Nanobody variants against a bacterial muconolactone isomerase domain protein

The target was a bacterial muconolactone isomerase domain-containing protein.

Target sequence: MKFLVLWELELARLSVEVVHAVMRMPEYAKKLTDQGKLEKRYHVVGKHGGAWIYDVSSNEELERMLAMAPVYNYSHYEVYPLAEMETPTEIVQPPEGTAQAEQHGE

Starting nanobody, numbered sequentially along the chain: EVQLVESGGGLVQPGRSLTLSCAASGFSISTYAVGWYRQAPGKQRELVAAILGGGTAYADSVKGRFTISRDNAKNSIYLQMNSLRPEDTALYYCAAVDVFGTSDEPYWGQGTQVTVSS

Modelled complex:
Amino acid sequence: MKFLVLWELELARLSVEVVHAVMRMPEYAKKLTDQGKLEKRYHVVGKHGGAWIYDVSSNEELERMLAMAPVYNYSHYEVYPLAEMETPTEIVQPPEGTAQAEQHGE
Amino acid sequence: EVQLVESGGGLVQPGRSLTLSCAASGFSISTYAVGWYRQAPGKQRELVAAILGGGTAYADSVKGRFTISRDNAKNSIYLQMNSLRPEDTALYYCAAVDVFGTSDEPYWGQGTQVTVSS
Repeated sequence: MKFLVLWELELARLSVEVVHAVMRMPEYAKKLTDQGKLEKRYHVVGKHGGAWIYDVSSNEELERMLAMAPVYNYSHYEVYPLAEMETPTEIVQPPEGTAQAEQHGE
Repeated sequence: EVQLVESGGGLVQPGRSLTLSCAASGFSISTYAVGWYRQAPGKQRELVAAILGGGTAYADSVKGRFTISRDNAKNSIYLQMNSLRPEDTALYYCAAVDVFGTSDEPYWGQGTQVTVSS
């Protein structure tokens, strides 16, 4: 499941604690990237924030990944679930095997 | 190539002033968290001062004596150190972090030595 996460640091008052959190962000991002949970990172032009694409298994996993970020308590987050667009041809193929698998596997 | 090059360190008497400079190349400091760290012999590296956006932060031990600034046009960061004390003796490092983008680690300079002795 892919999520677009827009996040921005709240910089009204920078502190030593915020700086320590900021310095740990590259390690957090590298760890999640190596695990395949953070697919892409963009800097949002004109802001102190990122447009990051997470690829996780559930809403609960995403929430944990965001909460583990060192800057979590100093940031504002906006979350947009993403879906692939399907064509009508892809939806209709292959009907019987798919229908049986859905009934059996849930 | 990303580089941070510190300069302006030296040997000074207590109560005197120094200005450290850090020239950045290969990236723009305007979108980075940038700052100064120091490490005294036998001690852990500690934050001295940082800039991010319009905000600054200082370690309690340097507040009122040190001032961090940046010049985005020169892609440079400065540390004005006034009323220097023997306990300010350390190797001073410039650091930069791309919190929001693609960097996997902070950037560090090689350091410049500041020695304050009577």

Every structure and effect described here came from a computational prediction of the interface, and none was measured.

Round 1 made the swaps T56P, F100W and P106A, and the result was expected to be a weaker binder than the start. Binder F100 had reached target W7, L9, H43, H48 and G49, with a backbone hydrogen bond to W52. Tryptophan kept only H43 and H48. Alanine gave up proline's contact with target M23 and P26, while position 56 had little to lose. Either larger loss could have outweighed new contacts with target H20. The start remained the working design.

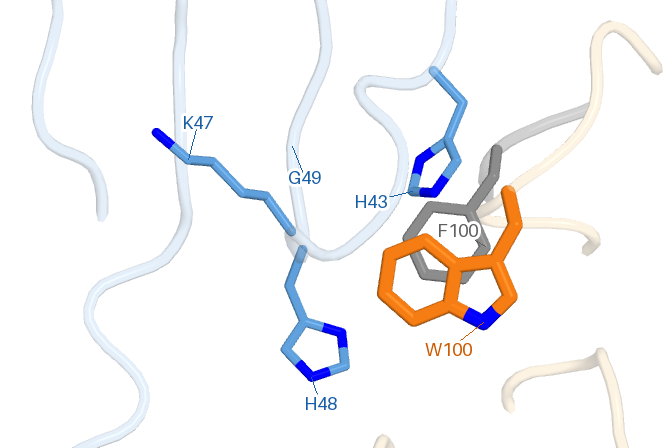
F100W near target H43, K47, H48 and G49, with the old binder overlaid on the new pose, the old side chain gray, the new one orange and target residues blue. Dashes in these pictures mark polar contacts in a single prediction; the description keeps to bonds found in a majority of the models.

Round 2 tried T31R, A57L and T102E, giving a weaker predicted binder that was set aside. Arginine added a hydrogen bond to target H43 and leucine extended to target V16, but glutamate lost the backbone hydrogen bond that threonine had made with target R41. That loss may have mattered, though no swap was isolated. Placing an acid near R41 did not produce a salt bridge.

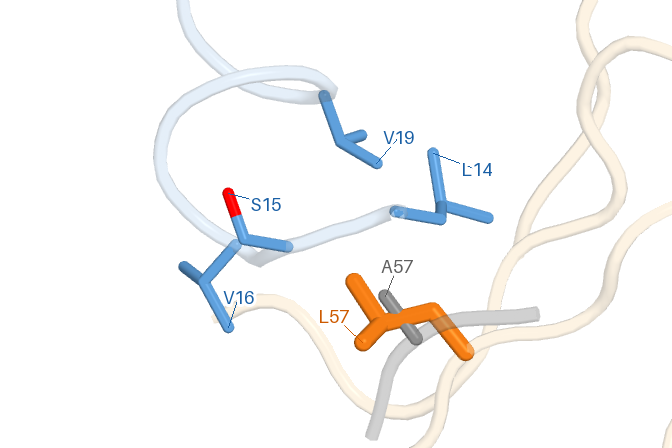
A57L beside target L14, S15, V16 and V19.

In round 3, A50S, G53L and D104Q were expected to make a much weaker binder. The complex could not be modelled reliably, so only the old contacts offered clues. Binder A50 had rested against target V19, G53 had skimmed L11 and H48, and D104 had met K30 while forming a salt bridge with R41. Losing that charge or crowding the glycine site could each have been costly. None of the swaps was kept.

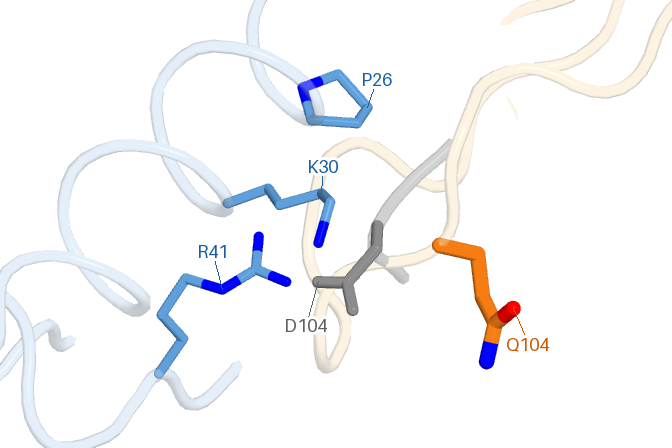
D104Q with target P26, K30 and R41.

Round 4 combined A50V, T56Y and S103Y. A much weaker binder was predicted, and the working design stayed as it was. Again there was no trustworthy placement of the nanobody. Beforehand, binder A50 had touched target V19, T56 had grazed L14, and S103 had shared a backbone hydrogen bond with R41. Every swap added bulk, so crowding was plausible, but its location was unknown.

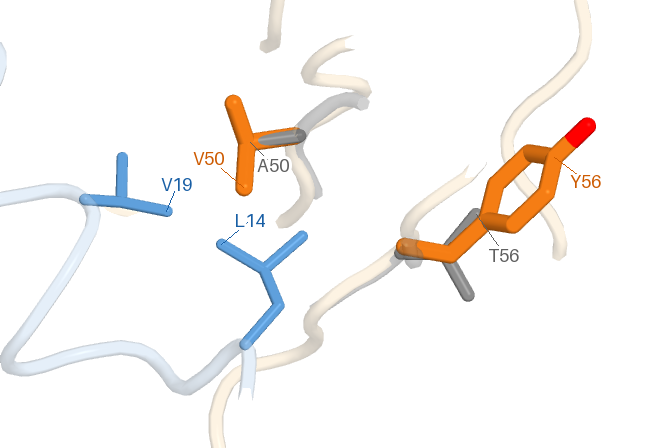
A50V and T56Y with target L14 and V19.

Round 5 brought T31V, A57D and P106Q, a variant also expected to be a far weaker binder and dropped. Its binding geometry was too uncertain to read. Binder A57 had lain against target L14 and S15, and P106 against M23 and P26, so charged or polar replacements may have suited these largely nonpolar patches poorly. Valine also removed a hydroxyl next to target H43.

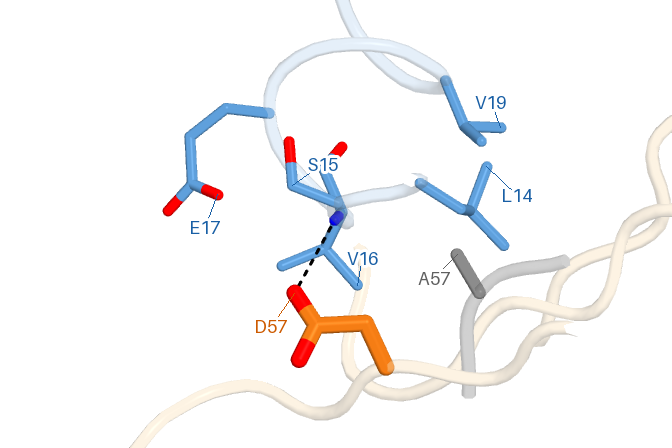
A57D among target L14, S15, V16, E17 and V19.

Round 6 introduced A33L, G55R and T102F, and this design was expected to be a stronger binder. In CDR1, alanine had hardly reached target V22, whereas leucine settled against both V19 and V22 on the helix. In CDR2, arginine replaced a glycine that only brushed target L14, leaning on L11 and hydrogen bonding to the backbone of L11 and A12. Phenylalanine traded the backbone bond with target R41 for contact with H43. Better hydrophobic filling and the new hydrogen bonds were both reasonable explanations, and all three swaps entered the working design.

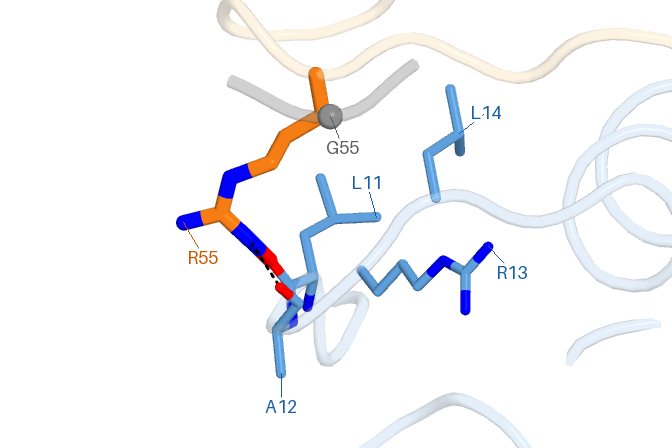
G55R alongside target L11, A12, R13 and L14.

Round 7 tested F100G alone, and a stronger binder was predicted. Glycine surrendered the ring's contacts with target W7, L9, H43, H48 and G49 but preserved the backbone hydrogen bond to W52. Its CDR3 neighbours compensated: binder D98 gained a hydrogen bond to target H43 and V99 reached L9, although V97 lost P26. Removing the ring apparently let the loop seat better, so a side chain with many contacts was not necessarily a helpful one. G100 was carried forward.

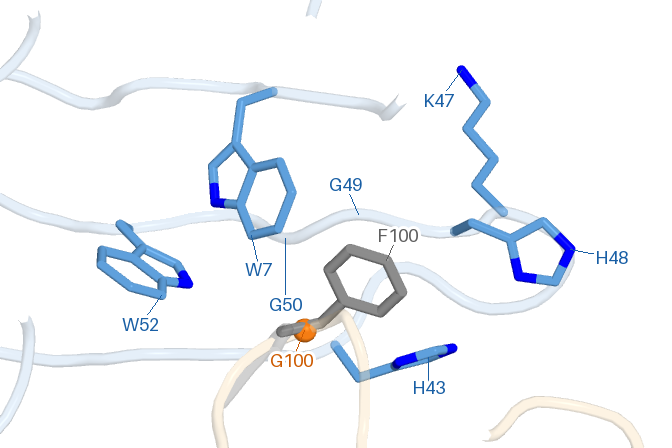
F100G with target W7, H43, H48, G49 and W52.

With Y32W in round 8, predicted binding was about the same. Neither aromatic residue made lasting contact with the target from this CDR1 position. Binder G101 lost its backbone hydrogen bond to target R41 at no evident cost. The working design kept tyrosine.

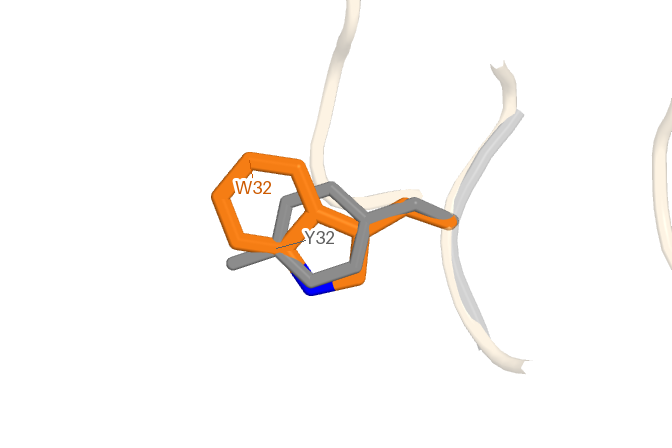
Y32W, with no target residue near enough to draw.

Round 9 put together V99N, G100W and P106A, which were expected to yield a much weaker binder. Valine had nestled against target W7, L9 and H48, while asparagine met only V22. Tryptophan contacted target H43, K47, H48 and G49 but lost the W52 backbone bond, and binder D98 lost its bond to H43. Alanine scarcely reached target M23 and P26. With several CDR3 contacts disturbed at once, the blame could not be divided, and the set was discarded.

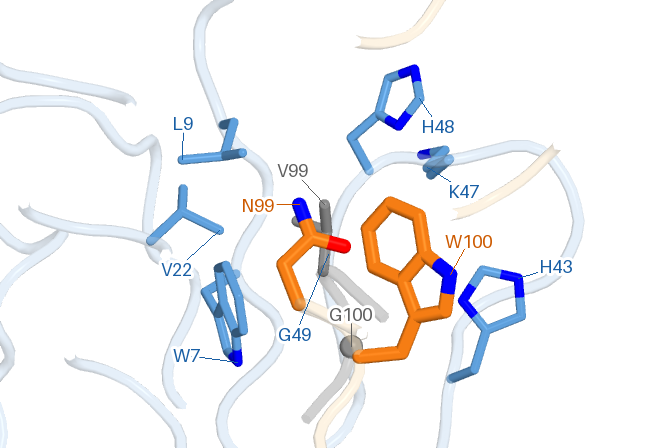
G100W and V99N with target W7, L9, V22, H43 and H48.

Round 10 made the single swap L33V, for a weaker predicted binder. Leucine had spanned target L14, V19, V22 and M23 in the working design, and the shorter valine retained just V19 and V22. The hydrogen bond from binder D98 to target H43 also disappeared. Hydrophobic character alone seemed insufficient without the length to cover the patch, so leucine stayed.

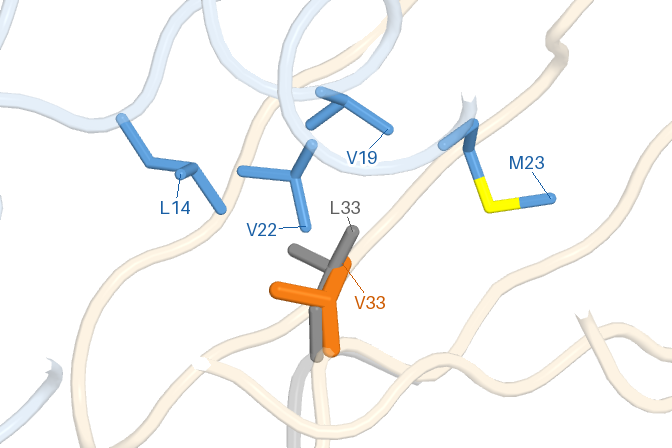
L33V facing target L14, V19, V22 and M23.

The round 11 variant, with G100L, F102Q and D104I, was expected to be a far weaker binder. Leucine touched target H43 and G49 at the expense of the W52 backbone bond. Isoleucine still lay against target K30 but could not replace aspartate's salt bridge to R41. Binder D98 also lost its bond to target H43, and P106 slipped from P26. Glutamine gained a backbone bond to target R41, evidently too little to compensate, and nothing was carried forward.

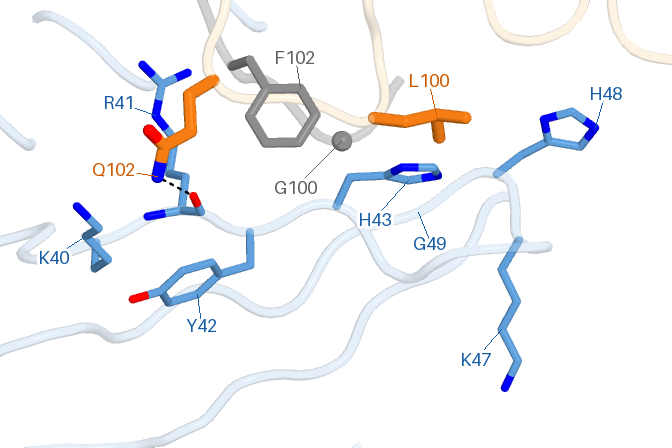
G100L and F102Q with target R41, Y42, H43, H48 and G49.

E105T, in round 12, left expected binding essentially unchanged. Both glutamate and threonine made only glancing contact with target P26. Although it sat between the well-engaged binder residues D104 and P106, this side chain appeared to contribute little. E105 was retained.

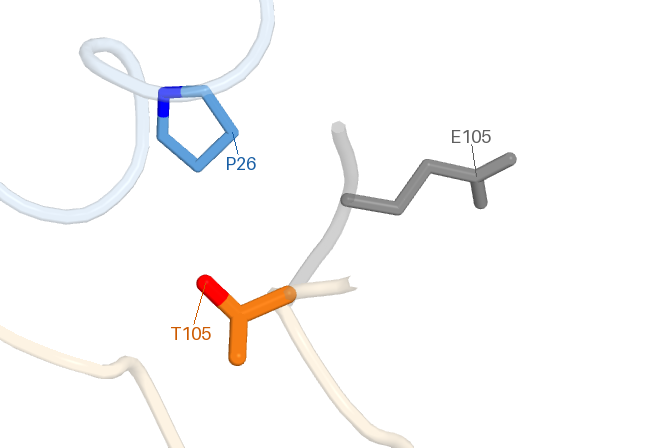
E105T near target P26.

Round 13 examined V99N by itself, and the prediction was a weaker binder. Asparagine formed hydrogen bonds to target H43 and H48 but abandoned valine's nonpolar contacts with W7 and L9. Binder D104 also came away from target K30. An amide must shed water to bond within an interface, which may explain why the new bonds did not repay the lost packing. Valine stayed in place.

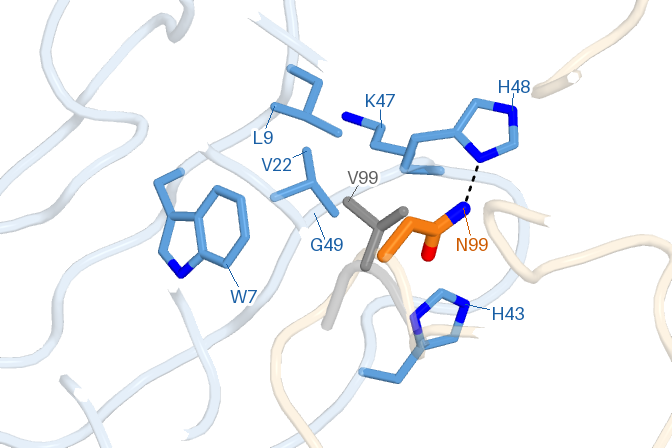
V99N among target W7, L9, H43 and H48.

Round 14 applied I29V, Y32W and F102N, producing what was expected to be a stronger binder. Phenylalanine had by then been only marginally in touch with target R41. Asparagine lay against that residue and made a backbone hydrogen bond with it, while binder G101 lost its own. Positions 29 and 32 had no persistent target contact before or after. Since Y32W alone had been neutral, F102N was the likeliest contributor, though an indirect effect of I29V could not be excluded. All three joined the working design.

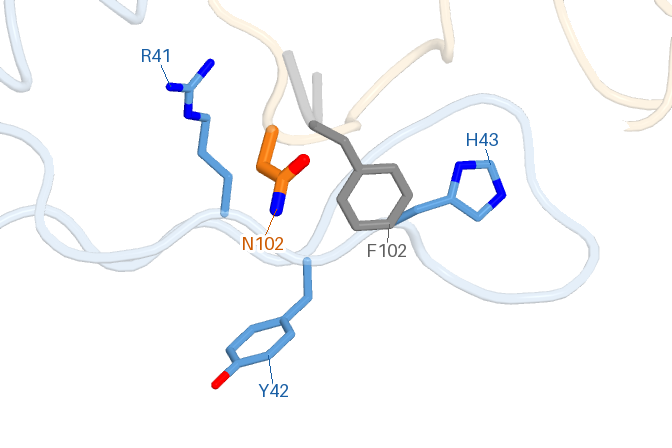
F102N beside target R41, Y42 and H43.

After N102D in round 15, the nanobody was expected to bind about as well as before. Aspartate, similar in shape to asparagine, kept both the backbone bond and the close contact with target R41. Its charge brought no salt bridge, suggesting that local geometry mattered more here. The working design kept N102.

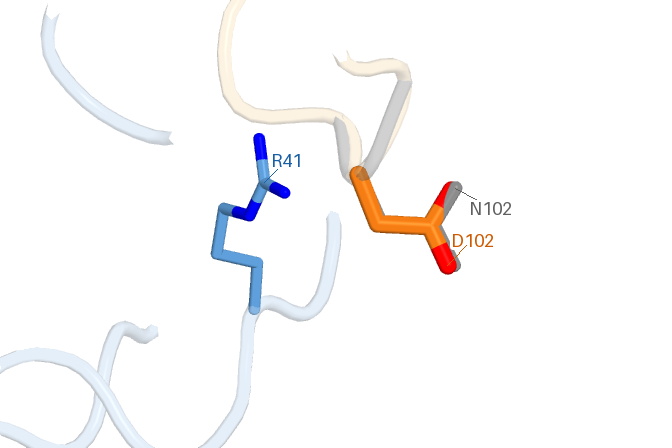
N102D next to target R41.

Round 16 tried I51T, with no appreciable change in predicted binding. This CDR2 residue only skirted target L14 in either form, so a smaller, more polar side chain had little interface to disturb. The swap was not adopted.

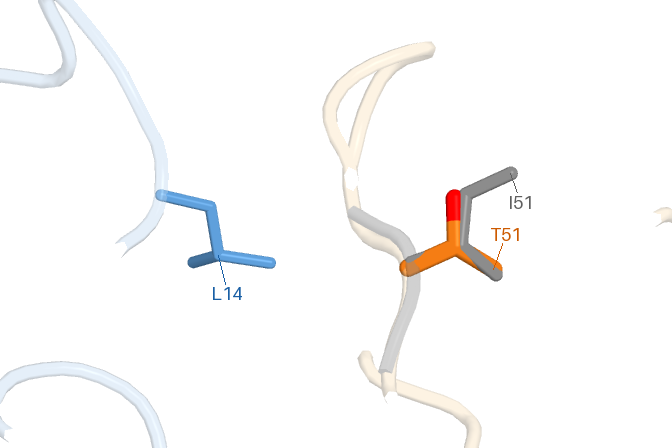
I51T near target L14.

Round 17 made G100L on its own, and a much weaker binder was expected. Leucine gained contact with target H43 and G49 but lost glycine's backbone bond to W52. Binder D98 came off target H43 altogether, and V99 lost its backbone bond to the same histidine. The side chain seemed to displace the loop from its hydrogen-bonding partners, which could also account for much of round 11. Glycine was kept.

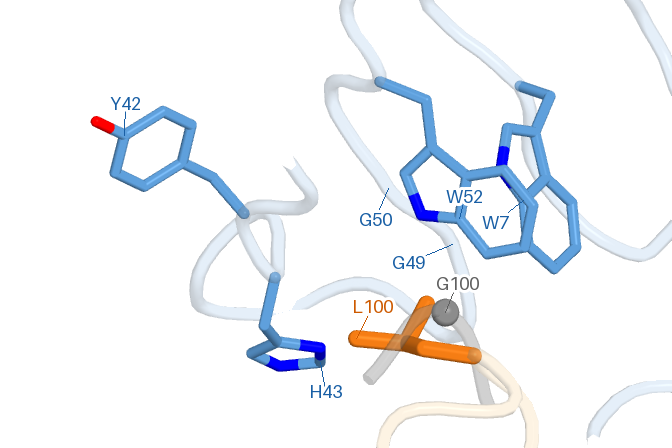
G100L with target W7, Y42, H43, G49, G50 and W52.

The best design overall was the one from round 14, carrying I29V, Y32W, A33L, G55R, F100G and T102N relative to the start. It was expected to be a much stronger binder than the starting nanobody, and its interface was modelled with confidence.

Final sequence: EVQLVESGGGLVQPGRSLTLSCAASGFSVSTWLVGWYRQAPGKQRELVAAILGGRTAYADSVKGRFTISRDNAKNSIYLQMNSLRPEDTALYYCAAVDVGGNSDEPYWGQGTQVTVSS

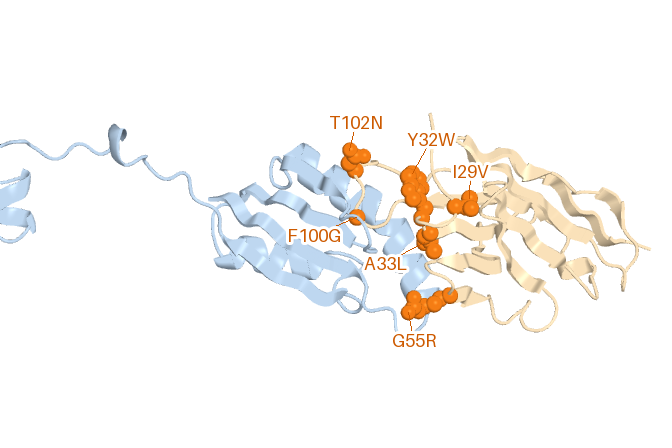
The whole final complex, with the target pale blue, the binder pale orange and side chains that differ from the start as orange spheres.

Taken together, the predictions favored nonpolar coverage of the target helix from V16 to P26. Binder L33, Y37, L47, A50, V97, P106 and W108 supplied it, with leucine preferred over valine at 33. Along the target loop from L11 to S15, the favored design used L52 and A57 for packing and R55 for a hydrogen bond to the backbone.

Against the target strands, the predictions favored a hydrophobic valine at binder position 99 for target W7 and L9, and glycine at 100, which bonded to W52 and seemed to let binder D98 reach H43. Target R41 was best served by asparagine or aspartate at 102, a backbone bond from S103 and a salt bridge from D104. Binder positions 32, 51 and 105 tolerated the swaps tried.

The clearest things to avoid, by these predictions, were a bulky side chain at binder position 100, a polar one at 99 and a shorter one at 33. Replacing A50, A57, D104 or P106 also looked unfavorable, though that evidence came only from combined swaps.